# A nanobody against a ginger dirigent protein

The target was a dirigent protein from Zingiber officinale: MAYYCSFKPLLLFLFFLIATTQGIDSITTHLHFFLHENYNSPNATSITVINSTTSNPGDFGSIGIFDDEIREGSSVDSKLIGRAQGIAPGVSLRQTTWLVLLNFVFTEGEYNGSSLTVVGRATLEGTSERSIIGGTGKFRMARGYTINTFLIRGGPAVHLIAEYDAYIVH

The starting binder was a nanobody of 118 residues: QVQLQESGGGLVQPGGSLRLSCAASGSISSFRGVGWYRQVPGKERELVATIAWYGQAAFADSARGRFTISRGNAKNTVYLQMNNLKPEDTAVYYCWSLENTPDGTQTWGQGTQVTVSS

A model of the two together, with the target as the first chain:
Amino acid sequence: MAYYCSFKPLLLFLFFLIATTQGIDSITTHLHFFLHENYNSPNATSITVINSTTSNPGDFGSIGIFDDEIREGSSVDSKLIGRAQGIAPGVSLRQTTWLVLLNFVFTEGEYNGSSLTVVGRATLEGTSERSIIGGTGKFRMARGYTINTFLIRGGPAVHLIAEYDAYIVH
Amino acid sequence: QVQLQESGGGLVQPGGSLRLSCAASGSISSFRGVGWYRQVPGKERELVATIAWYGQAAFADSARGRFTISRGNAKNTVYLQMNNLKPEDTAVYYCWSLENTPDGTQTWGQGTQVTVSS
């Protein structure tokens, strides 16, 4: 009884001090960048490593991996600013649905040495939303979301561009 | 090696719609890039729509918002729905697949003509 009463006043005091001294300086950051994904052997940036069973219409149990360049623009000559590295298993028994797990690893500019961790779905839609569930460096404790749209660079080669907008609270 | 056969091409007026079908001799799994190229005589083939190996669709700028791509339930059919067709969409359309592996090969259909004119 006594220690509980004494502990309660101390907890309220500490909570009040934390509340009055907590910075409200969360930073909201918007990043806009482009992933460059190449399917052309031998320079492929993504490959399938586990095949789906042929009896599963939803590609359940497939796994691919990727290591795409992050660039400031959709042109192949745009400034390289990082890499997007991850895995994508097929996770639906009935639909074509993939789970995408990736890190954006920045190697240039203000966020050099920092990363974002993103998890979410891919479906047959051309546009996807995914969650930012964390990060490292300047993005420690980050939360937010990404919107991406896949585009085809013209010409005969298979060169896909994912245009990303990331909305980050950190 | 999978063999591909297109159908559904034809003559259509501007603003019209066509649905192209591609039948495969075997399963077109998600490990393959699958999609549609088109070719105007005297020009190189261009990729206009594809399903990425992890299921997300991608479109050329000229097709985005007008075309959709889908698979049939049995994984041996790919569809291209083309809406609001324009004269510049006139081309031979080829179904295409790529094994996304170090030793992967491309496979092409024979092509189907799409003509958009009044």
């Amino acid at each position: 009884m006594a220690y509980y009463c004494s502990f309660k006043p101390l907890l309220l005091f500490l909570f009040f001090l934390i509340a009055t001294t907590q910075g409200i300086d969360s930073i909201t950051t918007h990043l806009h960048f482009f992933l460059h994904e190449n399917y052309n052997s031998p320079n492929a940036t993504s490959i399938t490593v586990i095949n789906s069973t042929t009896s599963n219409p939803g590609d359940f149990g497939s796994i691919g991996i990727f290591d795409d360049e992050i660039r400031e623009g959709s042109s192949v000559d745009s400034k390289l600013i990082g890499r997007a590295q991850g895995i994508a298993p097929g996770v639906s028994l009935r639909q074509t649905t993939w789970l995408v797990l990736l890190n954006f690893v920045f190697t240039e500019g203000e966020y050099n040495g920092s990363s974002l961790t993103v998890v979410g779905r891919a479906t047959l839609e051309g546009t996807s939303e995914r969650s930012i569930i964390g990060g490292t460096g300047k993005f420690r404790m980050a939360r937010g979301y990404t919107i991406n749209t896949f585009l085809i660079r013209g010409g005969p080669a298979v060169h896909l561009i994912a245009e990303y907008d990331a909305y980050i609270v950190h | 090696q999978v063999q591909l056969q297109e159908s559904g091409g034809g003559l259509v007026q501007p603003g019209g719609s066509l649905r192209l079908s591609c039948a495969a001799s075997g399963s077109i799994s998600s490990f393959r890039g699958v999609g549609w190229y088109r070719q105007v005589p005297g020009k190189e083939r261009e990729l206009v729509a594809t399903i990425a190996w992890y299921g997300q669709a991608a479109f050329a700028d000229s097709a985005r918002g007008r075309f959709t791509i889908s698979r049939g339930n049995a994984k041996n059919t790919v569809y291209l729905q083309m809406n609001n067709l324009k004269p510049e969409d006139t081309a031979v359309y080829y179904c295409w697949s790529l094994e996304n592996t170090p030793d992967g090969t491309q496979t092409w259909g024979q092509g189907t003509q799409v003509t958009v004119s009044s």

The site lay mostly on the target's beta strands and neighbouring loops. It offered aromatic side chains, including Tyr39, Phe66, Trp98 and Phe150, alongside the charged Glu37, Asp59 and Arg130. The binder met it mainly through CDR2, the second of its three recognition loops.

Every structure and binding outcome here came from computer prediction, and none from a laboratory measurement. Residues were numbered sequentially along each chain, without an antibody numbering scheme. Each step put a pair of mutations into the best binder so far, which we will call the reference.

## CDR2 and its neighbouring loops

In step 1, predicted affinity following Tyr54Phe and Ala57Met turned out far lower. The binder's Tyr54 had hydrogen-bonded to target Glu37 while resting against Ala88, Trp98 and Phe150. Its Ala57 had touched target Leu124 and paired backbones with Glu125. Phenylalanine lacked the bonding hydroxyl, and methionine may have crowded a close backbone approach. The variant could not be placed reliably, so either mutation might have been responsible. The starting design remained the reference.

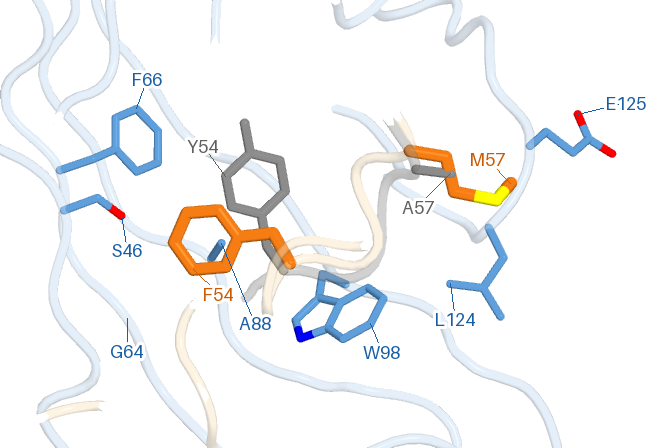
Tyr54Phe and Ala57Met near target Phe66, Trp98 and Leu124, with old side chains gray, new ones orange and target residues blue. These views use one predicted model apiece and draw its polar contacts as dashes; the description keeps to bonds found in a majority of the models.

Step 2, Phe31Leu with Tyr54Gly in the binder, greatly weakened predicted binding. Phe31, in CDR1, had made no lasting contact. Glycine at binder position 54 removed both the hydroxyl that reached target Glu37 and the ring that lay against Trp98 and Phe150. That seemed the likelier cause, although no dependable complex emerged to confirm it. Both mutations were dropped.

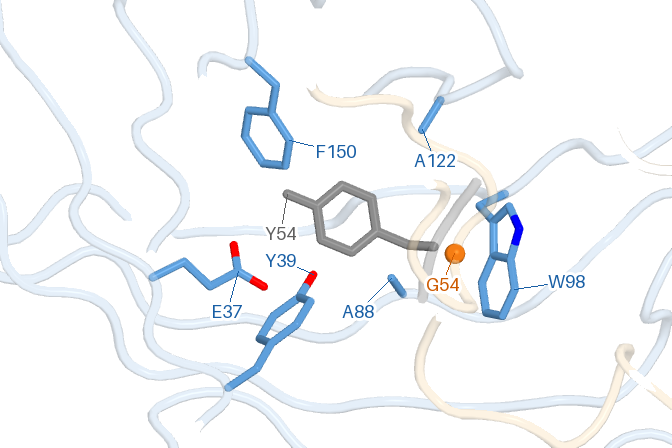
Tyr54Gly laid onto the reference pose, near target Glu37, Trp98 and Phe150.

Carrying Ile51Arg and Asn100Pro in step 3, the binder formed a modelled interaction far weaker than that of the reference. Its Ile51, in CDR2, had leaned on target Leu124, while Asn100, in CDR3, had only grazed target Ser46, Ile47 and Thr48. Arginine brought a charge to a greasy contact, and proline restricted the backbone. Either could have hurt, but the variant's position was too uncertain to tell, and it was set aside.

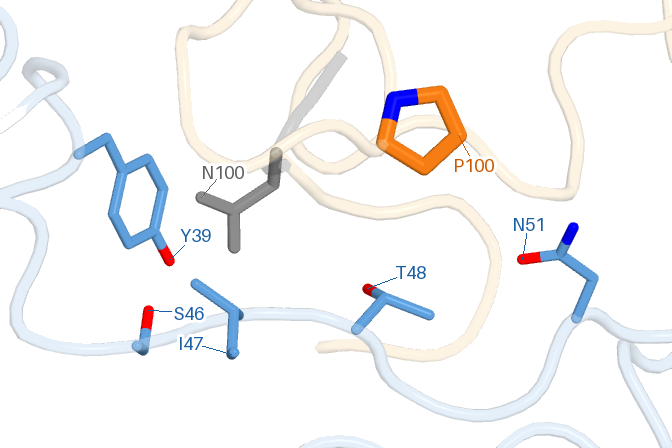
Asn100Pro superimposed on the reference pose, beside target Ser46, Ile47 and Thr48.

In step 4, binding was computed for Gly55Lys and Leu98Asn, which together neither helped nor hurt appreciably. The binder's Gly55 had shared a backbone hydrogen bond with target Leu124. Lysine instead lay along target Phe66 and Phe150 and formed salt bridges with Glu37 and Asp68. In CDR3, Asn98 traded leucine's packing against target Tyr39 for a hydrogen bond to that residue's backbone. Meanwhile, binder Trp53 lost its hold on target Tyr39 and Ser46. Gains and losses may have cancelled, and the reference stayed.

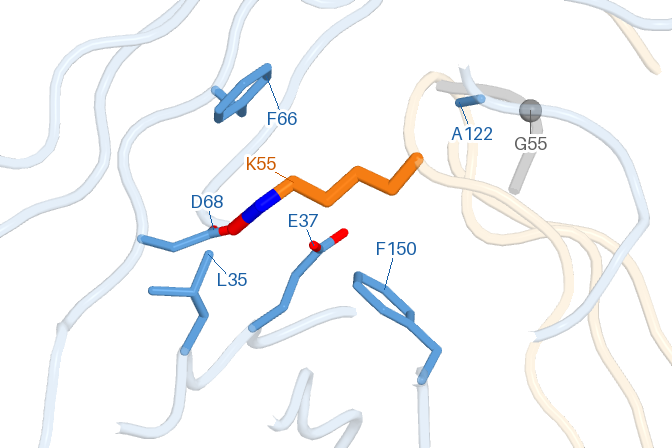
Gly55Lys near target Glu37, Phe66 and Asp68, with the old binder laid onto the new pose.

When Gln56Leu and Ala58Trp went into the binder in step 5, predicted affinity fell sharply. Its Gln56 had hydrogen-bonded to target Ser128, Arg130 and Asn148, which a leucine side chain could not do. Its small Ala58 had nestled against target Phe150 and Ile152, where tryptophan may not have fitted. No trustworthy structure distinguished these explanations, and neither mutation was kept.

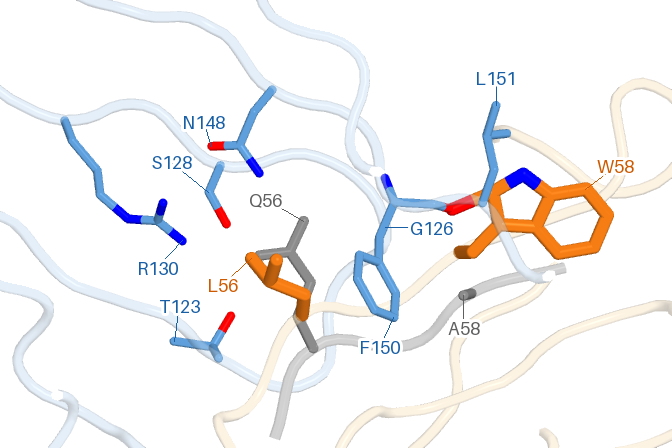
Gln56Leu and Ala58Trp with target Ser128, Arg130, Asn148 and Phe150.

In step 6, computed affinity after Trp53Tyr and Tyr54Leu came out much lower. The binder's Trp53 had spread across target Tyr39, Gly64, Ile65, Phe66 and Ala88 and hydrogen-bonded to Glu37 and Ser46. Tyrosine offered a smaller ring, and leucine next door offered neither ring nor hydroxyl. This surface probably suited the broader aromatic pair. The variant found no convincing placement and was discarded.

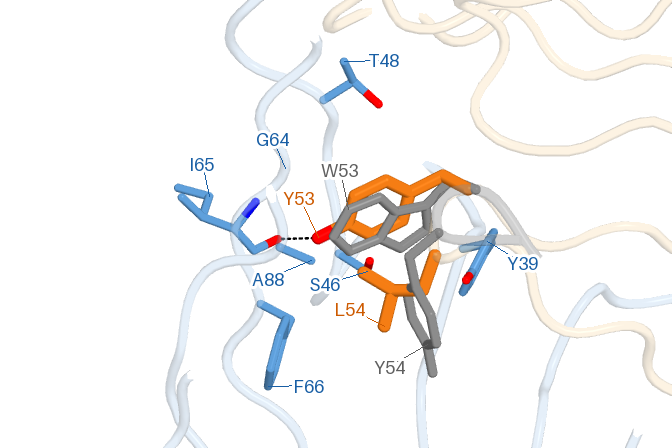
Trp53Tyr and Tyr54Leu with target Tyr39, Ser46, Phe66 and Ala88.

Step 7, Tyr54Gly with Phe59Trp, severely weakened modelled binding. The binder again lost the side chain that joined target Glu37 to the aromatic patch. Its Phe59 had bonded to target Ile152 through the backbone, which tryptophan could in principle also do. Suspicion therefore fell on position 54, though the binding geometry was unresolved and that position had not been changed alone. The reference stood.

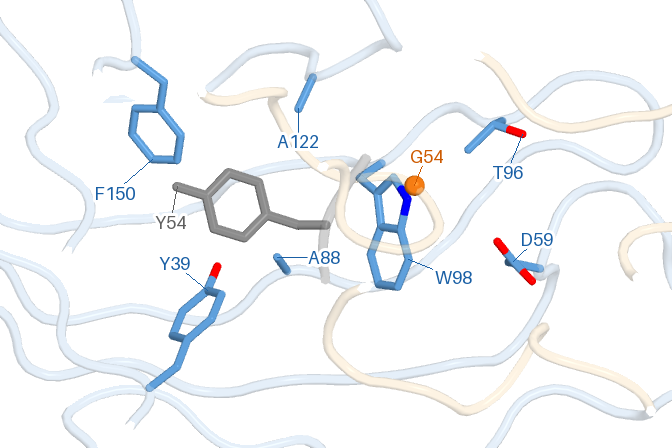
Tyr54Gly placed on the reference pose, with target Ala88, Trp98 and Phe150.

## The surface around target Tyr39

With Phe31Leu and Gly33Ile in step 8, the binder formed a predicted interaction stronger than that of the reference. Position 31 in CDR1 made no steady contact before or after. Position 33 had made none as glycine, but isoleucine reached target Tyr39 and Leu160, plausibly covering exposed hydrophobic surface. The neighbouring binder Arg32 also gained a hydrogen bond to target Ser41 and contact with Ala44 and Ile47, although some CDR2 packing was lost. Both mutations entered the reference.

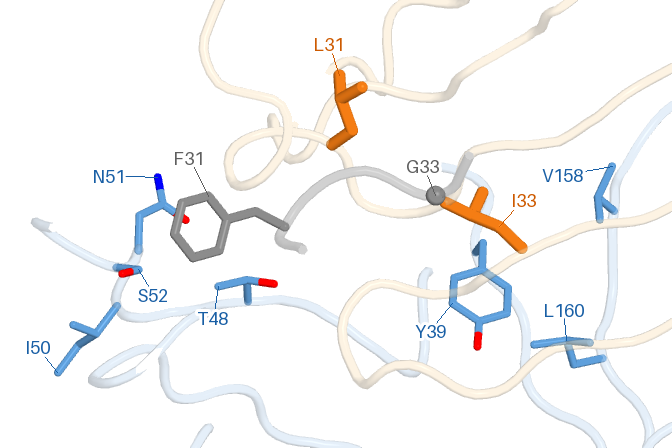
Gly33Ile and Phe31Leu with target Tyr39, Val158 and Leu160.

Step 9 evaluated Ala52Met and Leu98Ile, which helped predicted binding greatly. The binder's Ala52 had by now been touching target Tyr39, and the longer, flexible methionine kept that contact while extending to Phe150 and Leu160. Binder Ile98 preserved leucine's contact with target Tyr39 and added Val158. Elsewhere, binder Ser29 gained a hydrogen bond to target Asp59. Both mutations appeared to fill out the same hydrophobic patch, and they were carried forward together.

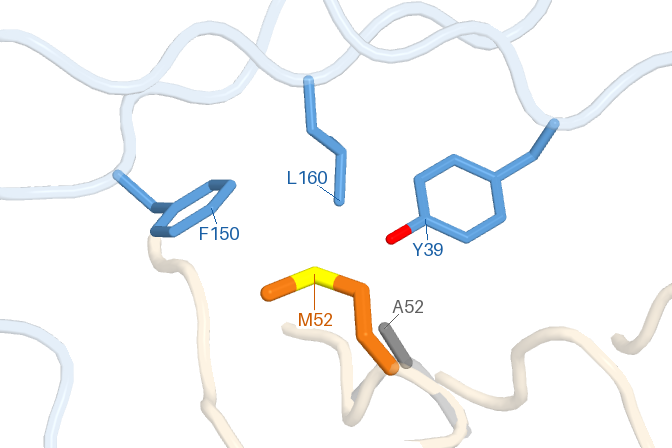
Ala52Met with target Tyr39, Phe150 and Leu160.

## The stretch from target Ala122 to Arg130

When step 10 put Gln56Glu and Asp103Glu into the binder, expected affinity rose. Its Gln56 had hydrogen-bonded to target Thr123, Ser128, Arg130 and Asn148. Glutamate kept the Ser128 bond and a contact with Phe150, touched Ala122, and formed a salt bridge with Arg130. Binder position 103, in CDR3, merely brushed target Ser41 in either form. The charge pairing was thus the more plausible explanation, and this double mutant became the reference.

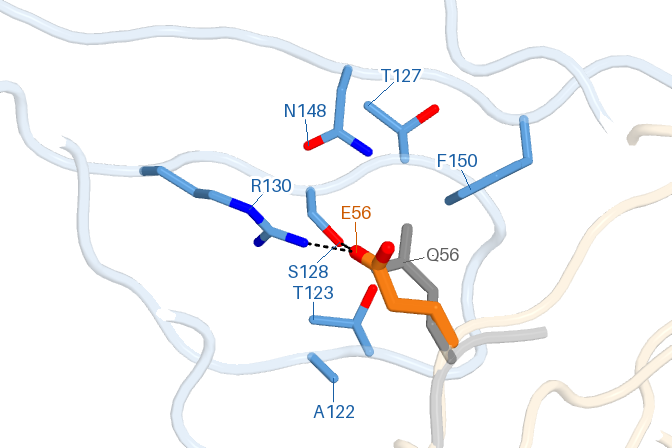
Gln56Glu with target Ala122, Ser128, Arg130 and Phe150.

In step 11, predicted affinity following the reversions Ile33Gly and Glu56Gln proved far lower. Binder position 33 let go of target Tyr39, and binder Arg32 lost target Ala44 and Ile47. The restored glutamine recovered its hydrogen-bond network but gave up the salt bridge. This suggested that Ile33, Glu56 or both mattered to the binder, and that a richer set of hydrogen bonds was no guarantee of improvement. The reference kept both residues.

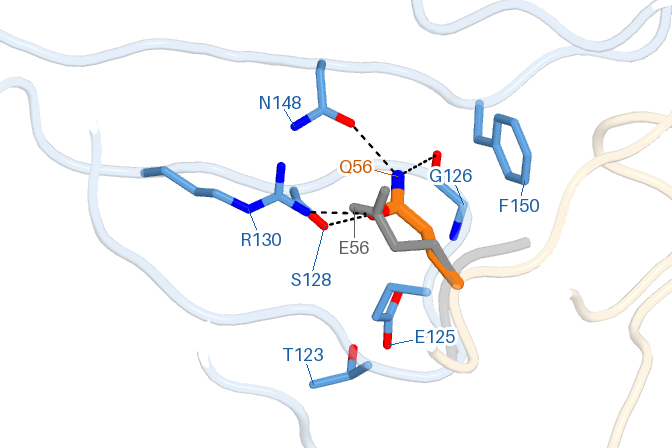
Glu56Gln with target Thr123, Ser128, Arg130 and Asn148.

Step 12, Ile51Arg with Gly55Ala in CDR2, weakened computed binding by a wide margin. Arginine retained isoleucine's contact with target Leu124 and added a salt bridge to Asp59. Alanine met target Phe150, where glycine had only skimmed the loop around Thr123. However, binder Ser29 lost its bond to target Asp59, and binder Trp53 ceded target Ser46 to its neighbour Tyr54. That rearrangement may have cost more than the new contacts supplied, and the pair was rejected.

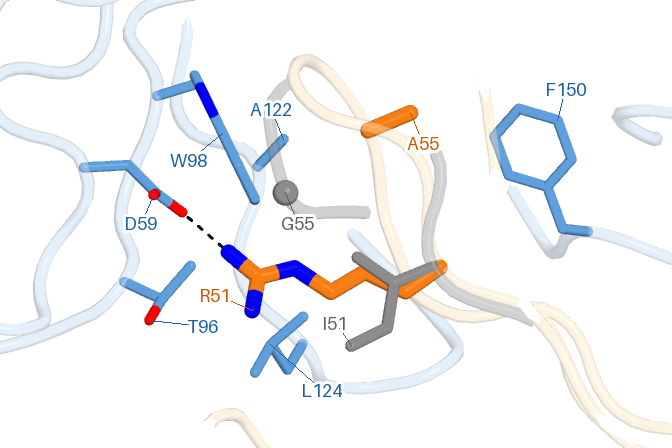
Gly55Ala and Ile51Arg near target Asp59, Leu124 and Phe150, with the old binder laid onto the new pose.

## Target Tyr39 and the strand from Ser46 to Thr48

Bearing Ile51Phe and Asn100Leu in step 13, the binder made a far weaker predicted interaction than the reference did. Phenylalanine touched target Leu124, as isoleucine had. Binder Asn100 had been hydrogen-bonding to the backbone of target Thr48; leucine bonded there through its own backbone and lay against Tyr39 and Ile47. These local contacts did not explain the drop. It may have arisen in CDR1, where Arg32 lost target Tyr39 and Ser29 lost target Asp59. Neither mutation was retained.

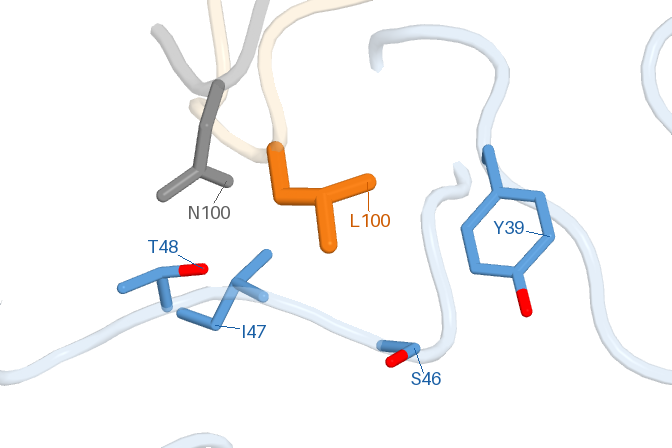
Asn100Leu with target Tyr39, Ser46, Ile47 and Thr48.

In step 14, binding was modelled for Ile33Val and Trp53Tyr, which hurt it badly. Valine still reached target Tyr39. Tyrosine stayed against target Ser46, Ile47 and Gly64 and bonded to the backbone of Ile65, but it lacked tryptophan's hydrogen bonding to Ser46 and its reach to Phe66, Ala88 and Trp98. Binder Tyr54 also slipped off target Phe66 and Val100. The smaller ring looked the likelier cause, and the reference was unchanged.

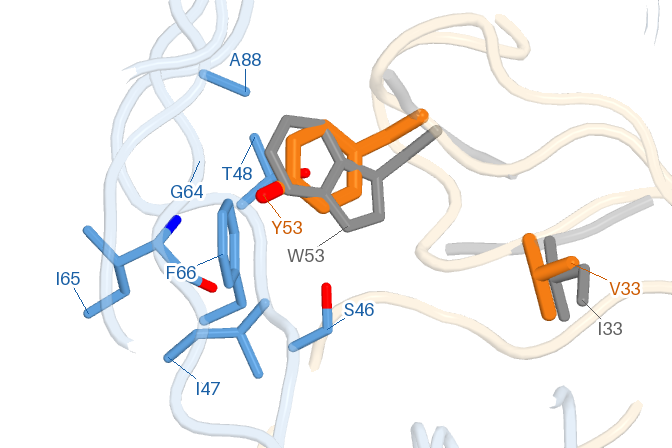
Trp53Tyr and Ile33Val with target Ser46, Ile65, Phe66 and Ala88.

When Arg32Val and Ile33Leu entered CDR1 in step 15, predicted affinity fell steeply. The long arginine had lain along target Tyr39, Ala44 and Ile47 while hydrogen-bonding to Ser41 and the Tyr39 backbone. Valine kept only the packing against Tyr39. Leucine held on to that same target residue and added Leu160, so losing arginine's reach and polar tip probably mattered more. This pair was also left behind.

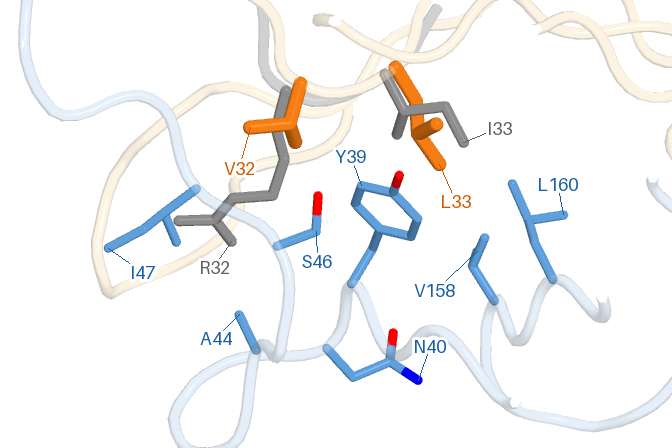
Arg32Val and Ile33Leu with target Tyr39, Ala44, Ile47 and Leu160.

## Beside target Phe150 and Ile152

In step 16, computed affinity following Ala58Ser and Thr101Val turned out far lower. The binder's Ala58 had sat against target Phe150 and Ile152, while Thr101, in CDR3, had scarcely met target Ser41. Burying a hydroxyl against hydrophobic side chains may have been costly, but without a credible bound structure an effect on CDR3 could not be excluded. The reference stayed as it was.

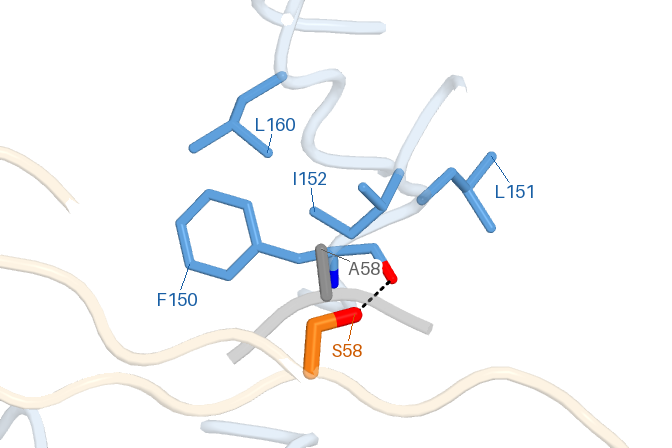
Ala58Ser with target Phe150, Leu151, Ile152 and Leu160.

## The whole interface

The best design was the reference established in step 10. It carried Phe31Leu, Gly33Ile, Ala52Met, Gln56Glu, Leu98Ile and Asp103Glu. Its interface was modelled with confidence, and it was predicted to bind far better than the starting nanobody.

Its sequence was: QVQLQESGGGLVQPGGSLRLSCAASGSISSLRIVGWYRQVPGKERELVATIMWYGEAAFADSARGRFTISRGNAKNTVYLQMNNLKPEDTAVYYCWSIENTPEGTQTWGQGTQVTVSS

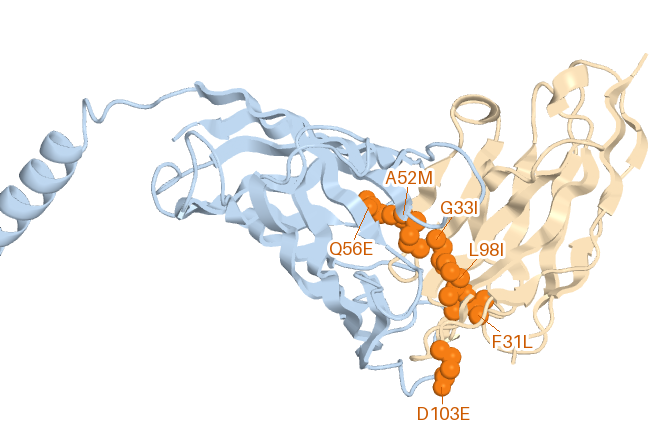
The whole final complex, with the target pale blue, the binder pale orange and side chains that differ from the start as orange spheres.

So what did this target want from a binder? The predictions favored an aromatic core in CDR2, with Trp53 spanning target Ser46, Phe66 and Trp98, and Tyr54 presenting a hydroxyl to target Glu37. Around target Tyr39, they favored hydrophobic filling by binder Ile33, Met52 and Ile98, bordered by the long, hydrogen-bonding Arg32. Opposite target Arg130, they favored a negative charge at binder position 56.

The favored designs also kept Ile51 against target Leu124 and small alanines at binder positions 57 and 58. The predictions argued against shrinking the aromatic pair, shortening Arg32, enlarging position 51, or putting bulk or polarity at 58. Because mutations always came in pairs, each single-position preference remained an inference. Overall, the predictions favored added packing and matched charge that left the aromatic core and the CDR1 contacts in place.